Biochemist: Our target is pyrimidine/purine nucleoside phosphorylase from Anaeromyxobacter sp. The site spans several strands and neighbouring loops, and the binder is an antibody Fv.

Target sequence: MNDRPRPCSNPAMLKHNTYFEGGVQSVGFERNGRRHTVGVVDAGEFHFATDAAERMTVVSGELWAKLPGEAAFRPFASGTVFEVPAKSGFEVKALAPAAYLCEFL

Starting design: VH: QVQLVQSGAEVKKPGASVKVSCKASGYTFTDYFINWVRQAPGQGLEWMGDIFFATDYKQYDKKFQGRVTMTRDTSISTAYMELSRLRSDDTAVYYCARFGAVMISSRNGGVWGQGTTVTVSS VL: DIQMTQSPSFLSASVGDRVTITCRASQGISGFLAWYQQKPEKAPKRLIYAASYLASGVPSRFSGSGSGTEFTLTISSLQPEDFATYYCQQLLSDPTTFGQGTKLEIK

Predicted structure:
């Protein structure tokens, strides 16, 4: 449907999203019929829910994520990818700002 | 700015329950974890669990699983920790806290409530 | 669970001394470590987050270092108000865990 807490109001405009008191910020867009966001996670701990399945690519820095069914956080360095199922969620920790691309599948 | 204010001291008998409240002020956002930590007299800090304020997502330490219930009421910005079947070794100061640096500044992390003394006397 | 072991458990030092407290994690925690100061009858106060970053309002005589399993809190010139108990906390793995504490006495 929409990107997480903020609905798209005009498909011709870039969508700015802010979560966690500004600790996560992203810009959403569509490409080839698929919704994307490019975002930055500040240092901290975050919990994300998923509606659609998501493919997360770390663009700059490092994210630690605990994925569904896993007991521990794993590090994801720049250039690495992980996927989260629809109707699920994941936890993320970062020691410093990190950038990502999210593709809604 | 950001404050966590807890309910007052409690005296309980073994077998009873206690419910401690933690009211957050200074922010309108709900995207944060409230953690519960206790400290027995003369002892160190022991994490009990946390709750994500916006969605009620929660985790309990295995030591307290089955005895602890963490809840929150977003309309009054208040988190609760209830511990049941109390015993004398549950006597402690109970803290609520926001850990870690989440958000714009380091001021938002490391905020602790003033503590709530719970005494369980047989 | 990740066990955090502090040393020393007790420390006595004079005003002006350089004081070092160490914390060892039972397995790697990257830099997910915080340091706290706790005075009697008070809640803990965060000094350091992410192993080496000074928390807001904390005097610059406090510093943190380390990564992986070995971490250090240093007070470069001890002041009378630094009498307290100090704790480390790992924030990588659930449950988050604290060291047993280091009680610092000023002479």

Structural biologist: Every structure and outcome here is computed, and none has been tested experimentally. Numbering runs sequentially along each chain, without an antibody scheme. Binder residues carry VH or VL; the rest are the target's.

Biochemist: VH Thr55 grazes His47, VH Tyr57 lies against His47 and hydrogen-bonds to Glu91, and VL Leu92 contacts Trp64. With VH T55H, VH Y57V and VL L92Y, would you expect a stronger or weaker binder?

Structural biologist: Far weaker, by prediction. No reliable pose emerges, so new contacts are unknown. Losing the VH tyrosine's ring and hydroxyl may contribute.

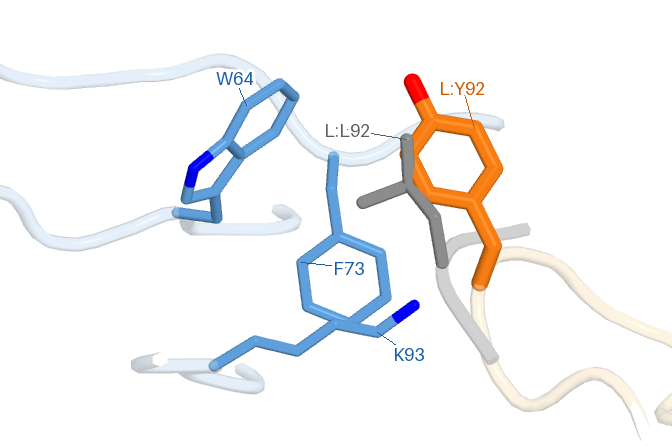
VL L92Y near Trp64, Phe73 and Lys93, with the old side chain gray, the new orange and target residues blue. The close-ups each come from a single predicted structure, whose polar contacts are dashed; the text goes by what most predictions agree on, which may be fewer bonds.

Biochemist: Judge VH Y27H, VH V102K and VL F32I. VH Tyr27 lacks steady contact, VH Val102 meets Phe46, and VL Phe32 covers Trp64, Lys93 and Leu95. Does predicted binding drop?

Structural biologist: Yes, sharply, and the antibody cannot be placed with confidence. Removing the VL ring or bringing charge beside Phe46 could be responsible.

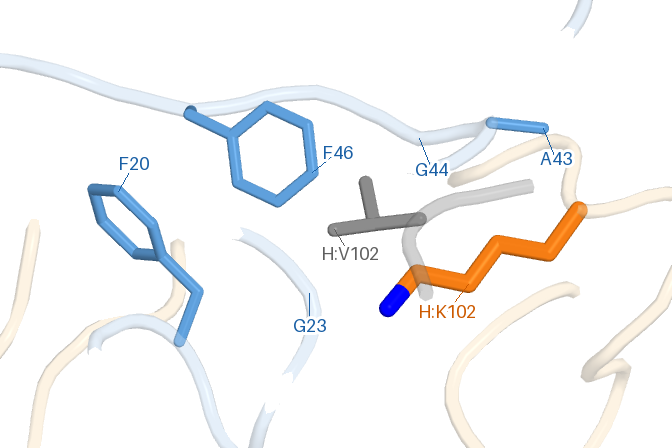
VH V102K near Ala43, Gly44 and Phe46, with the old binder overlaid on the new pose.

Biochemist: VH Phe52 contacts Phe20 and His47, and VH Met103 contacts Gly23. If the running best acquires VH F52I and VH M103E, which way would predicted binding move?

Structural biologist: Probably nowhere. In a shifted pose, the isoleucine keeps only His47, while the glutamate meets Ala43 and hydrogen-bonds to the Gly44 backbone. Gains and losses may cancel.

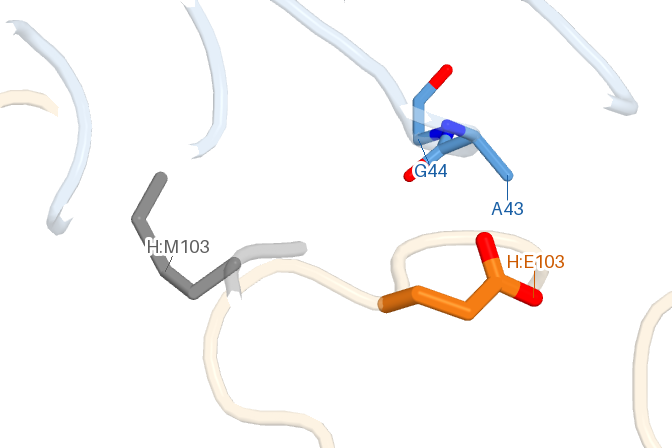
VH M103E beside Ala43 and Gly44.

Biochemist: VL Asp94 forms a salt bridge with Lys66 but sits near the similarly charged Glu91. Does VL D94T, with VH V102S and VH M103R at the Phe46 and Gly23 contacts, compromise recognition?

Structural biologist: No, predicted recognition is about the same. The pose moves, the serine hydrogen-bonds to the Glu45 and Phe46 backbone, and the arginine pairs with Glu45 and Glu91. Its proximity to Lys66 and the lost VL salt bridge may offset that.

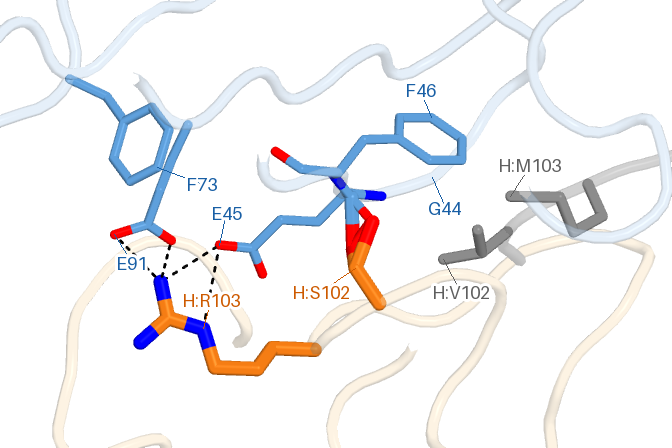
VH M103R and VH V102S near Glu45, Phe46 and Glu91.

Biochemist: VH Ala101 brushes Ala43 and Gly44, VH Val102 meets Phe46, and VH Ile104 grazes Asp42. Do VH A101M, VH V102S and VH I104D make a gain-of-binding mutant?

Structural biologist: No, modelled binding is neutral. The methionine reaches Gly44, Glu45 and Lys93, but the serine only skims Ala43 and the aspartate finds no partner. The shifted pose also loses aromatic contacts with His47, perhaps cancelling any benefit.

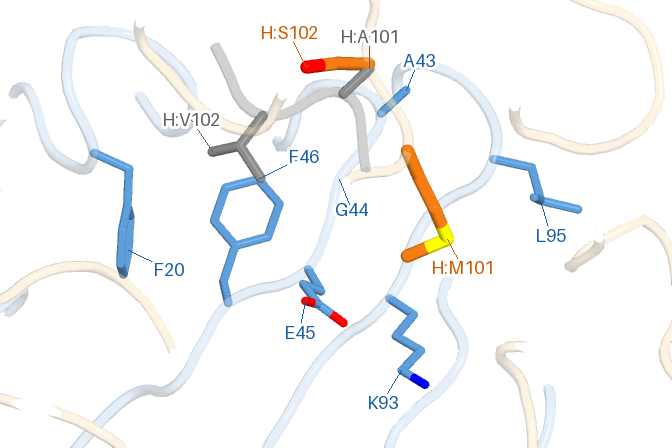
VH A101M and VH V102S near Ala43, Gly44, Glu45 and Lys93.

Biochemist: VH Tyr57 holds His47 and Glu91, VL Gly31 skims Leu95, and VL Asp94 pairs with Lys66. With VH Y57T, VL G31N and VL D94R, does the mutant bind less or more avidly?

Structural biologist: Less avidly, in the prediction. The pose changes, the asparagine meets Leu95, and the arginine bonds to Glu91 and the Ala71 backbone but lies against positive Lys66. The threonine has no lasting contact, again suggesting that the tyrosine matters.

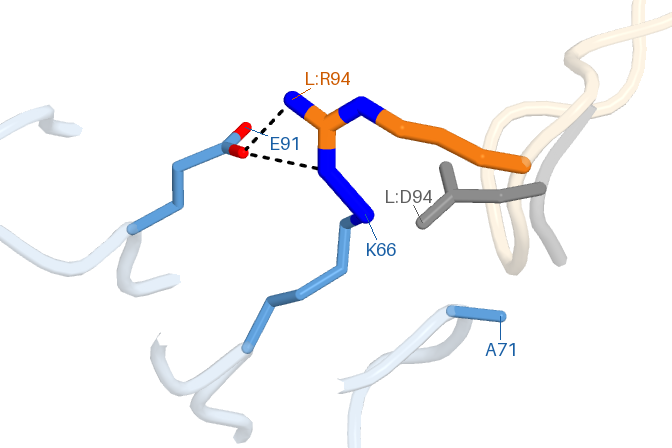
VL D94R near Lys66, Ala71 and Glu91.

Biochemist: Would VH A54S, VH A101L and VH S105G give a stronger or weaker binder? Of these positions, only VH Ala101 reaches the target, lightly, at Ala43 and Gly44.

Structural biologist: Neither; the prediction is comparable to before. The leucine rests against Phe46, apparently adding too little, and the other replacements remain without steady partners.

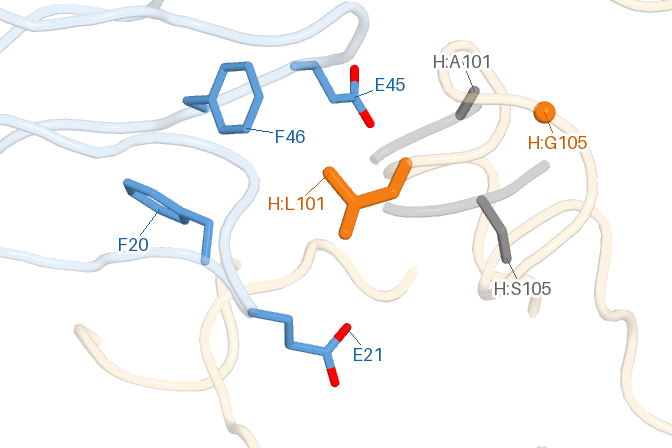
VH A101L and VH S105G with Phe20, Glu21, Glu45 and Phe46.

Biochemist: VL Ser30 and VL Leu92 contact Trp64, and VL Ala50 brushes Leu95. Judge VL S30F, VL A50M and VL L92Y: does binding drop?

Structural biologist: No, computed binding holds steady. The phenylalanine keeps Trp64, the methionine reaches Glu45, Lys93 and Leu95, and the tyrosine meets Ala72 and Phe73. The pose shifts and some VH contacts go, possibly an even trade. VL L92Y is thus tolerated in this company.

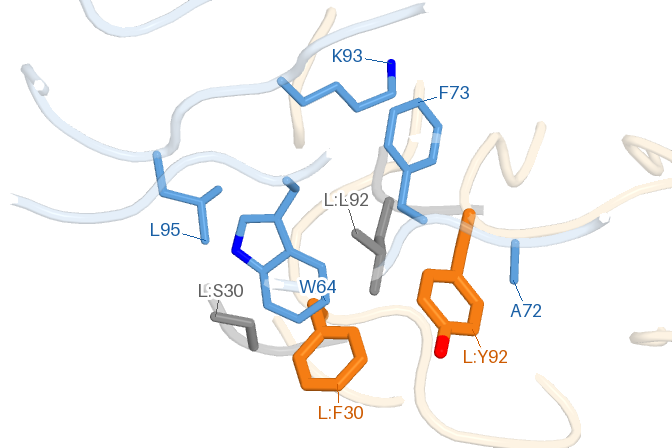
VL L92Y and VL S30F near Trp64, Ala72 and Phe73.

Biochemist: Suppose the running best acquires VH A101L, VH M103R and VL D94T, replacing the residues beside Ala43, Gly23 and Lys66 respectively. Which way would binding move?

Structural biologist: It is expected to stay flat. The leucine meets Gly44, the arginine pairs with Asp42, and the threonine hydrogen-bonds to Lys66. The new salt bridge may merely compensate for the old.

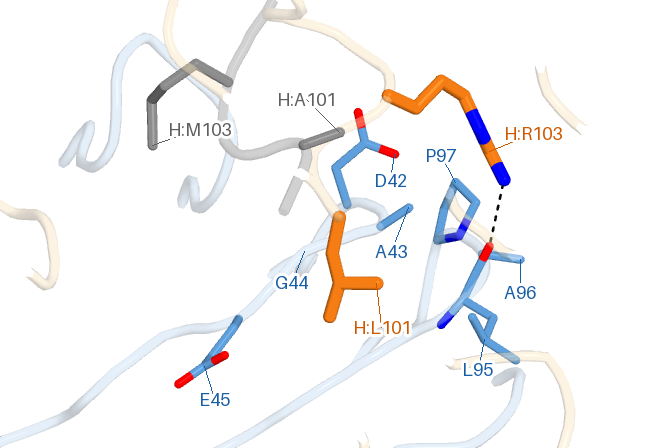
VH M103R and VH A101L near Asp42, Gly44 and Leu95.

Biochemist: VH Asp31 lies against Phe20, while VL Thr96 has no stable partner. Do VH D31S and VL T96Y compromise recognition?

Structural biologist: No, predicted recognition improves, and this becomes the running best. The serine keeps Phe20 and hydrogen-bonds to its backbone. The tyrosine lies along Lys93 and hydrogen-bonds to it, plausibly suiting both lysine's hydrocarbon stem and its charged tip. Either mutation could account for the gain.

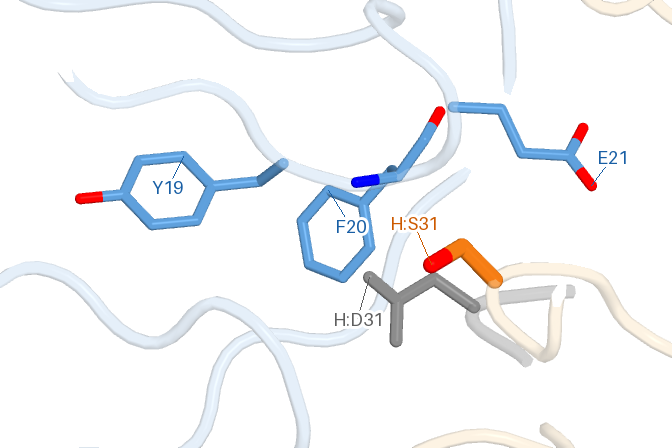
VH D31S beside Tyr19, Phe20 and Glu21.

Biochemist: Now VH Ala101 lacks steady contact, VH Val102 meets Ala43, and VL Asp94 still pairs with Lys66. Should VH A101L, VH V102S and VL D94T count as a gain of binding?

Structural biologist: No, the prediction is neutral. The leucine covers Gly44, Glu45 and Lys93, and the serine hydrogen-bonds to the Ala43 backbone. The threonine scarcely reaches Lys66, so losing that salt bridge may offset them.

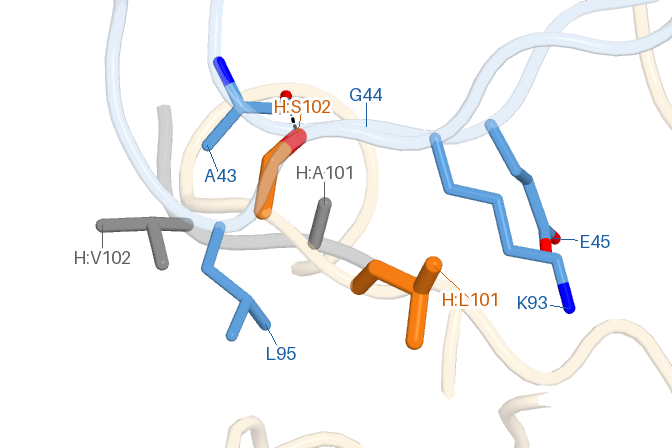
VH V102S and VH A101L near Ala43, Gly44, Glu45 and Lys93.

Biochemist: VH Ala54 has no partner, VH Thr55 hydrogen-bonds to His47, and VH Val102 contacts Ala43. With VH A54M, VH T55V and VH V102W, is binding less or more avid?

Structural biologist: Less avid, as modelled. The methionine finds Phe20 and the tryptophan Gly44 and Glu45, but the pose moves and VH Phe52 leaves His47. Added bulk may displace the antibody, and valine lacks threonine's hydroxyl for bonding to His47.

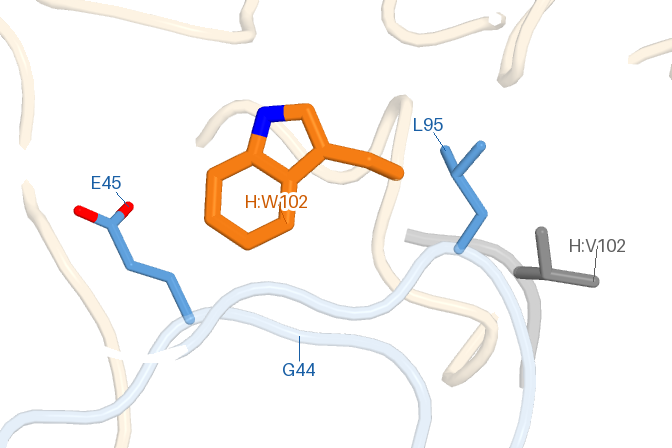
VH V102W near Gly44, Glu45 and Leu95.

Biochemist: VH Tyr57 engages His47 and Glu91, and VL Tyr96 engages Lys93. Do VH Y57R and VL Y96W compromise recognition?

Structural biologist: Yes, predicted recognition suffers badly. In an altered pose, the arginine pairs with Glu91 but approaches Lys66, and the tryptophan only grazes Lys93. A ring bearing a hydroxyl may suit both places better, though neither mutation is isolated.

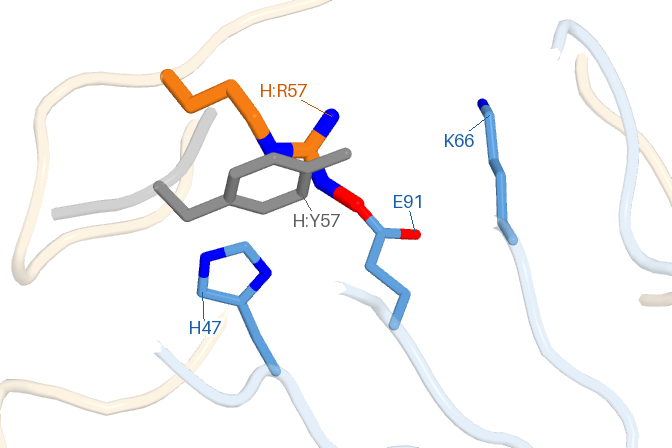
VH Y57R near His47, Lys66 and Glu91.

Biochemist: VH Ala101 remains unengaged, VH Val102 meets Ala43, and VL Ser93 brushes Ala72 and Phe73. Do VH A101L, VH V102S and VL S93N make a stronger or weaker binder?

Structural biologist: Far stronger, by prediction, and all three join the running best. The leucine covers Gly44, Glu45 and Lys93, and the serine bonds to the Ala43 backbone. The asparagine contacts Ala72 and hydrogen-bonds to the Phe73 backbone. Since the same VH pair is neutral alongside VL D94T, the difference probably lies in adding the asparagine, keeping VL Asp94, or both.

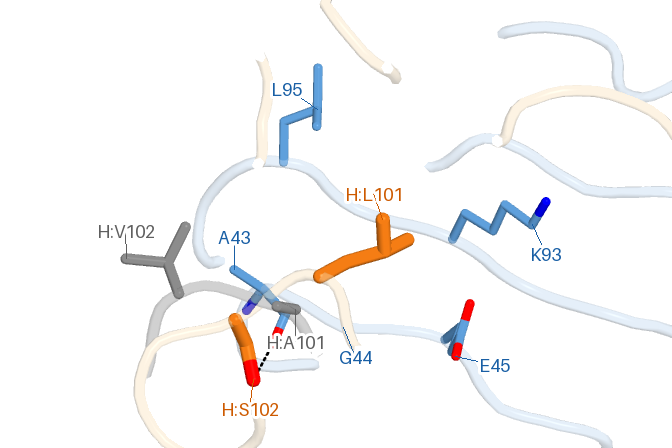
VH V102S and VH A101L with Ala43, Gly44, Glu45 and Lys93.

Biochemist: VH Ser31 contacts Phe20 and Glu21, VH Leu101 covers Gly44, Glu45 and Lys93, and VL Ser30 meets Trp64. Judge VH S31Y, VH L101R and VL S30Y: does binding drop?

Structural biologist: Yes, computed binding drops. The VH tyrosine reaches Asp3, the VL tyrosine adds Pro75, and the arginine leaves the leucine's patch for Gly23 and Asp42. The shifted pose loses aromatic contacts with Phe46 and His47, which may outweigh the additions.

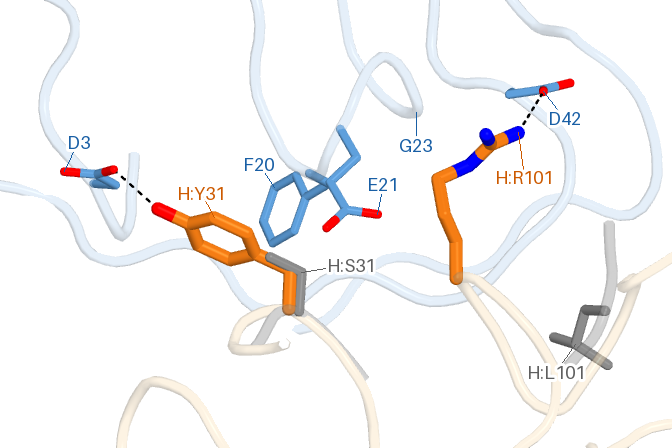
VH L101R and VH S31Y near Asp3, Phe20, Gly23 and Asp42.

Biochemist: If the running best acquires VH I34M, VH A54S and VL I29V, all at positions without steady target contact, where would predicted binding go?

Structural biologist: Upward, most likely, and all three are kept. Only the serine reaches the target, just brushing Phe20, while VH Thr28 gains hydrogen bonds to Glu21 and VH Ser31 loses one. The mutated residues' contacts do not explain the improvement.

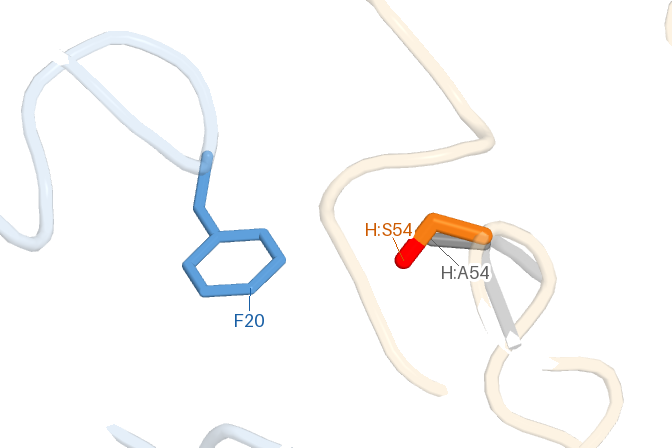
VH A54S beside Phe20.

Biochemist: Which design is best overall?

Structural biologist: That one, predicted to be far better than the start, with a confidently modelled interface. It carries D31S, I34M, A54S, A101L and V102S in VH, and I29V, S93N and T96Y in VL.

Final design: VH: QVQLVQSGAEVKKPGASVKVSCKASGYTFTSYFMNWVRQAPGQGLEWMGDIFFSTDYKQYDKKFQGRVTMTRDTSISTAYMELSRLRSDDTAVYYCARFGLSMISSRNGGVWGQGTTVTVSS VL: DIQMTQSPSFLSASVGDRVTITCRASQGVSGFLAWYQQKPEKAPKRLIYAASYLASGVPSRFSGSGSGTEFTLTISSLQPEDFATYYCQQLLNDPYTFGQGTKLEIK

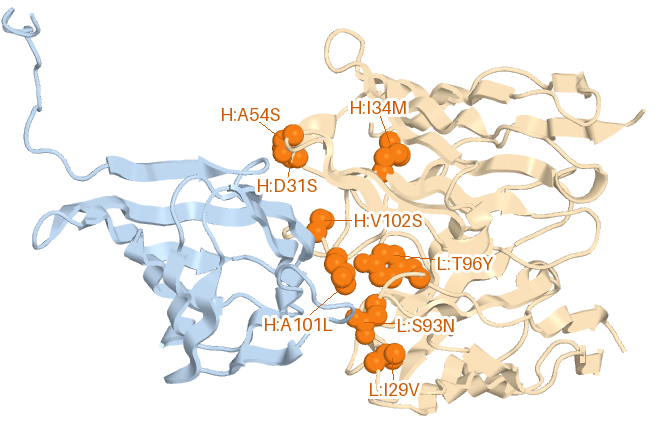
The final complex, with the target pale blue, the binder pale orange and side chains that differ from the start as orange spheres.

Biochemist: What does this target want from a binder?

Structural biologist: The predictions favor aromatic rings across the site: VH Phe33 and VH Phe52 around Phe46, VH Tyr57 at His47 and Glu91, VL Phe32 against Trp64, and VL Tyr96 at Lys93. They favor leucine at VH 101 over Gly44 and Glu45, with serine beside it at VH 102. Compact polar residues complete the interface: VH Thr28 and VH Ser31 at Glu21, VH Thr55 at His47, VL Asn93 at the Phe73 backbone, and VL Asp94 opposite Lys66.

The cautions are inferences from grouped mutations: avoid replacing VH Tyr57, putting lysine or tryptophan at VH 102, or adding arginines simply to make salt bridges, since no such mutant improves predicted binding.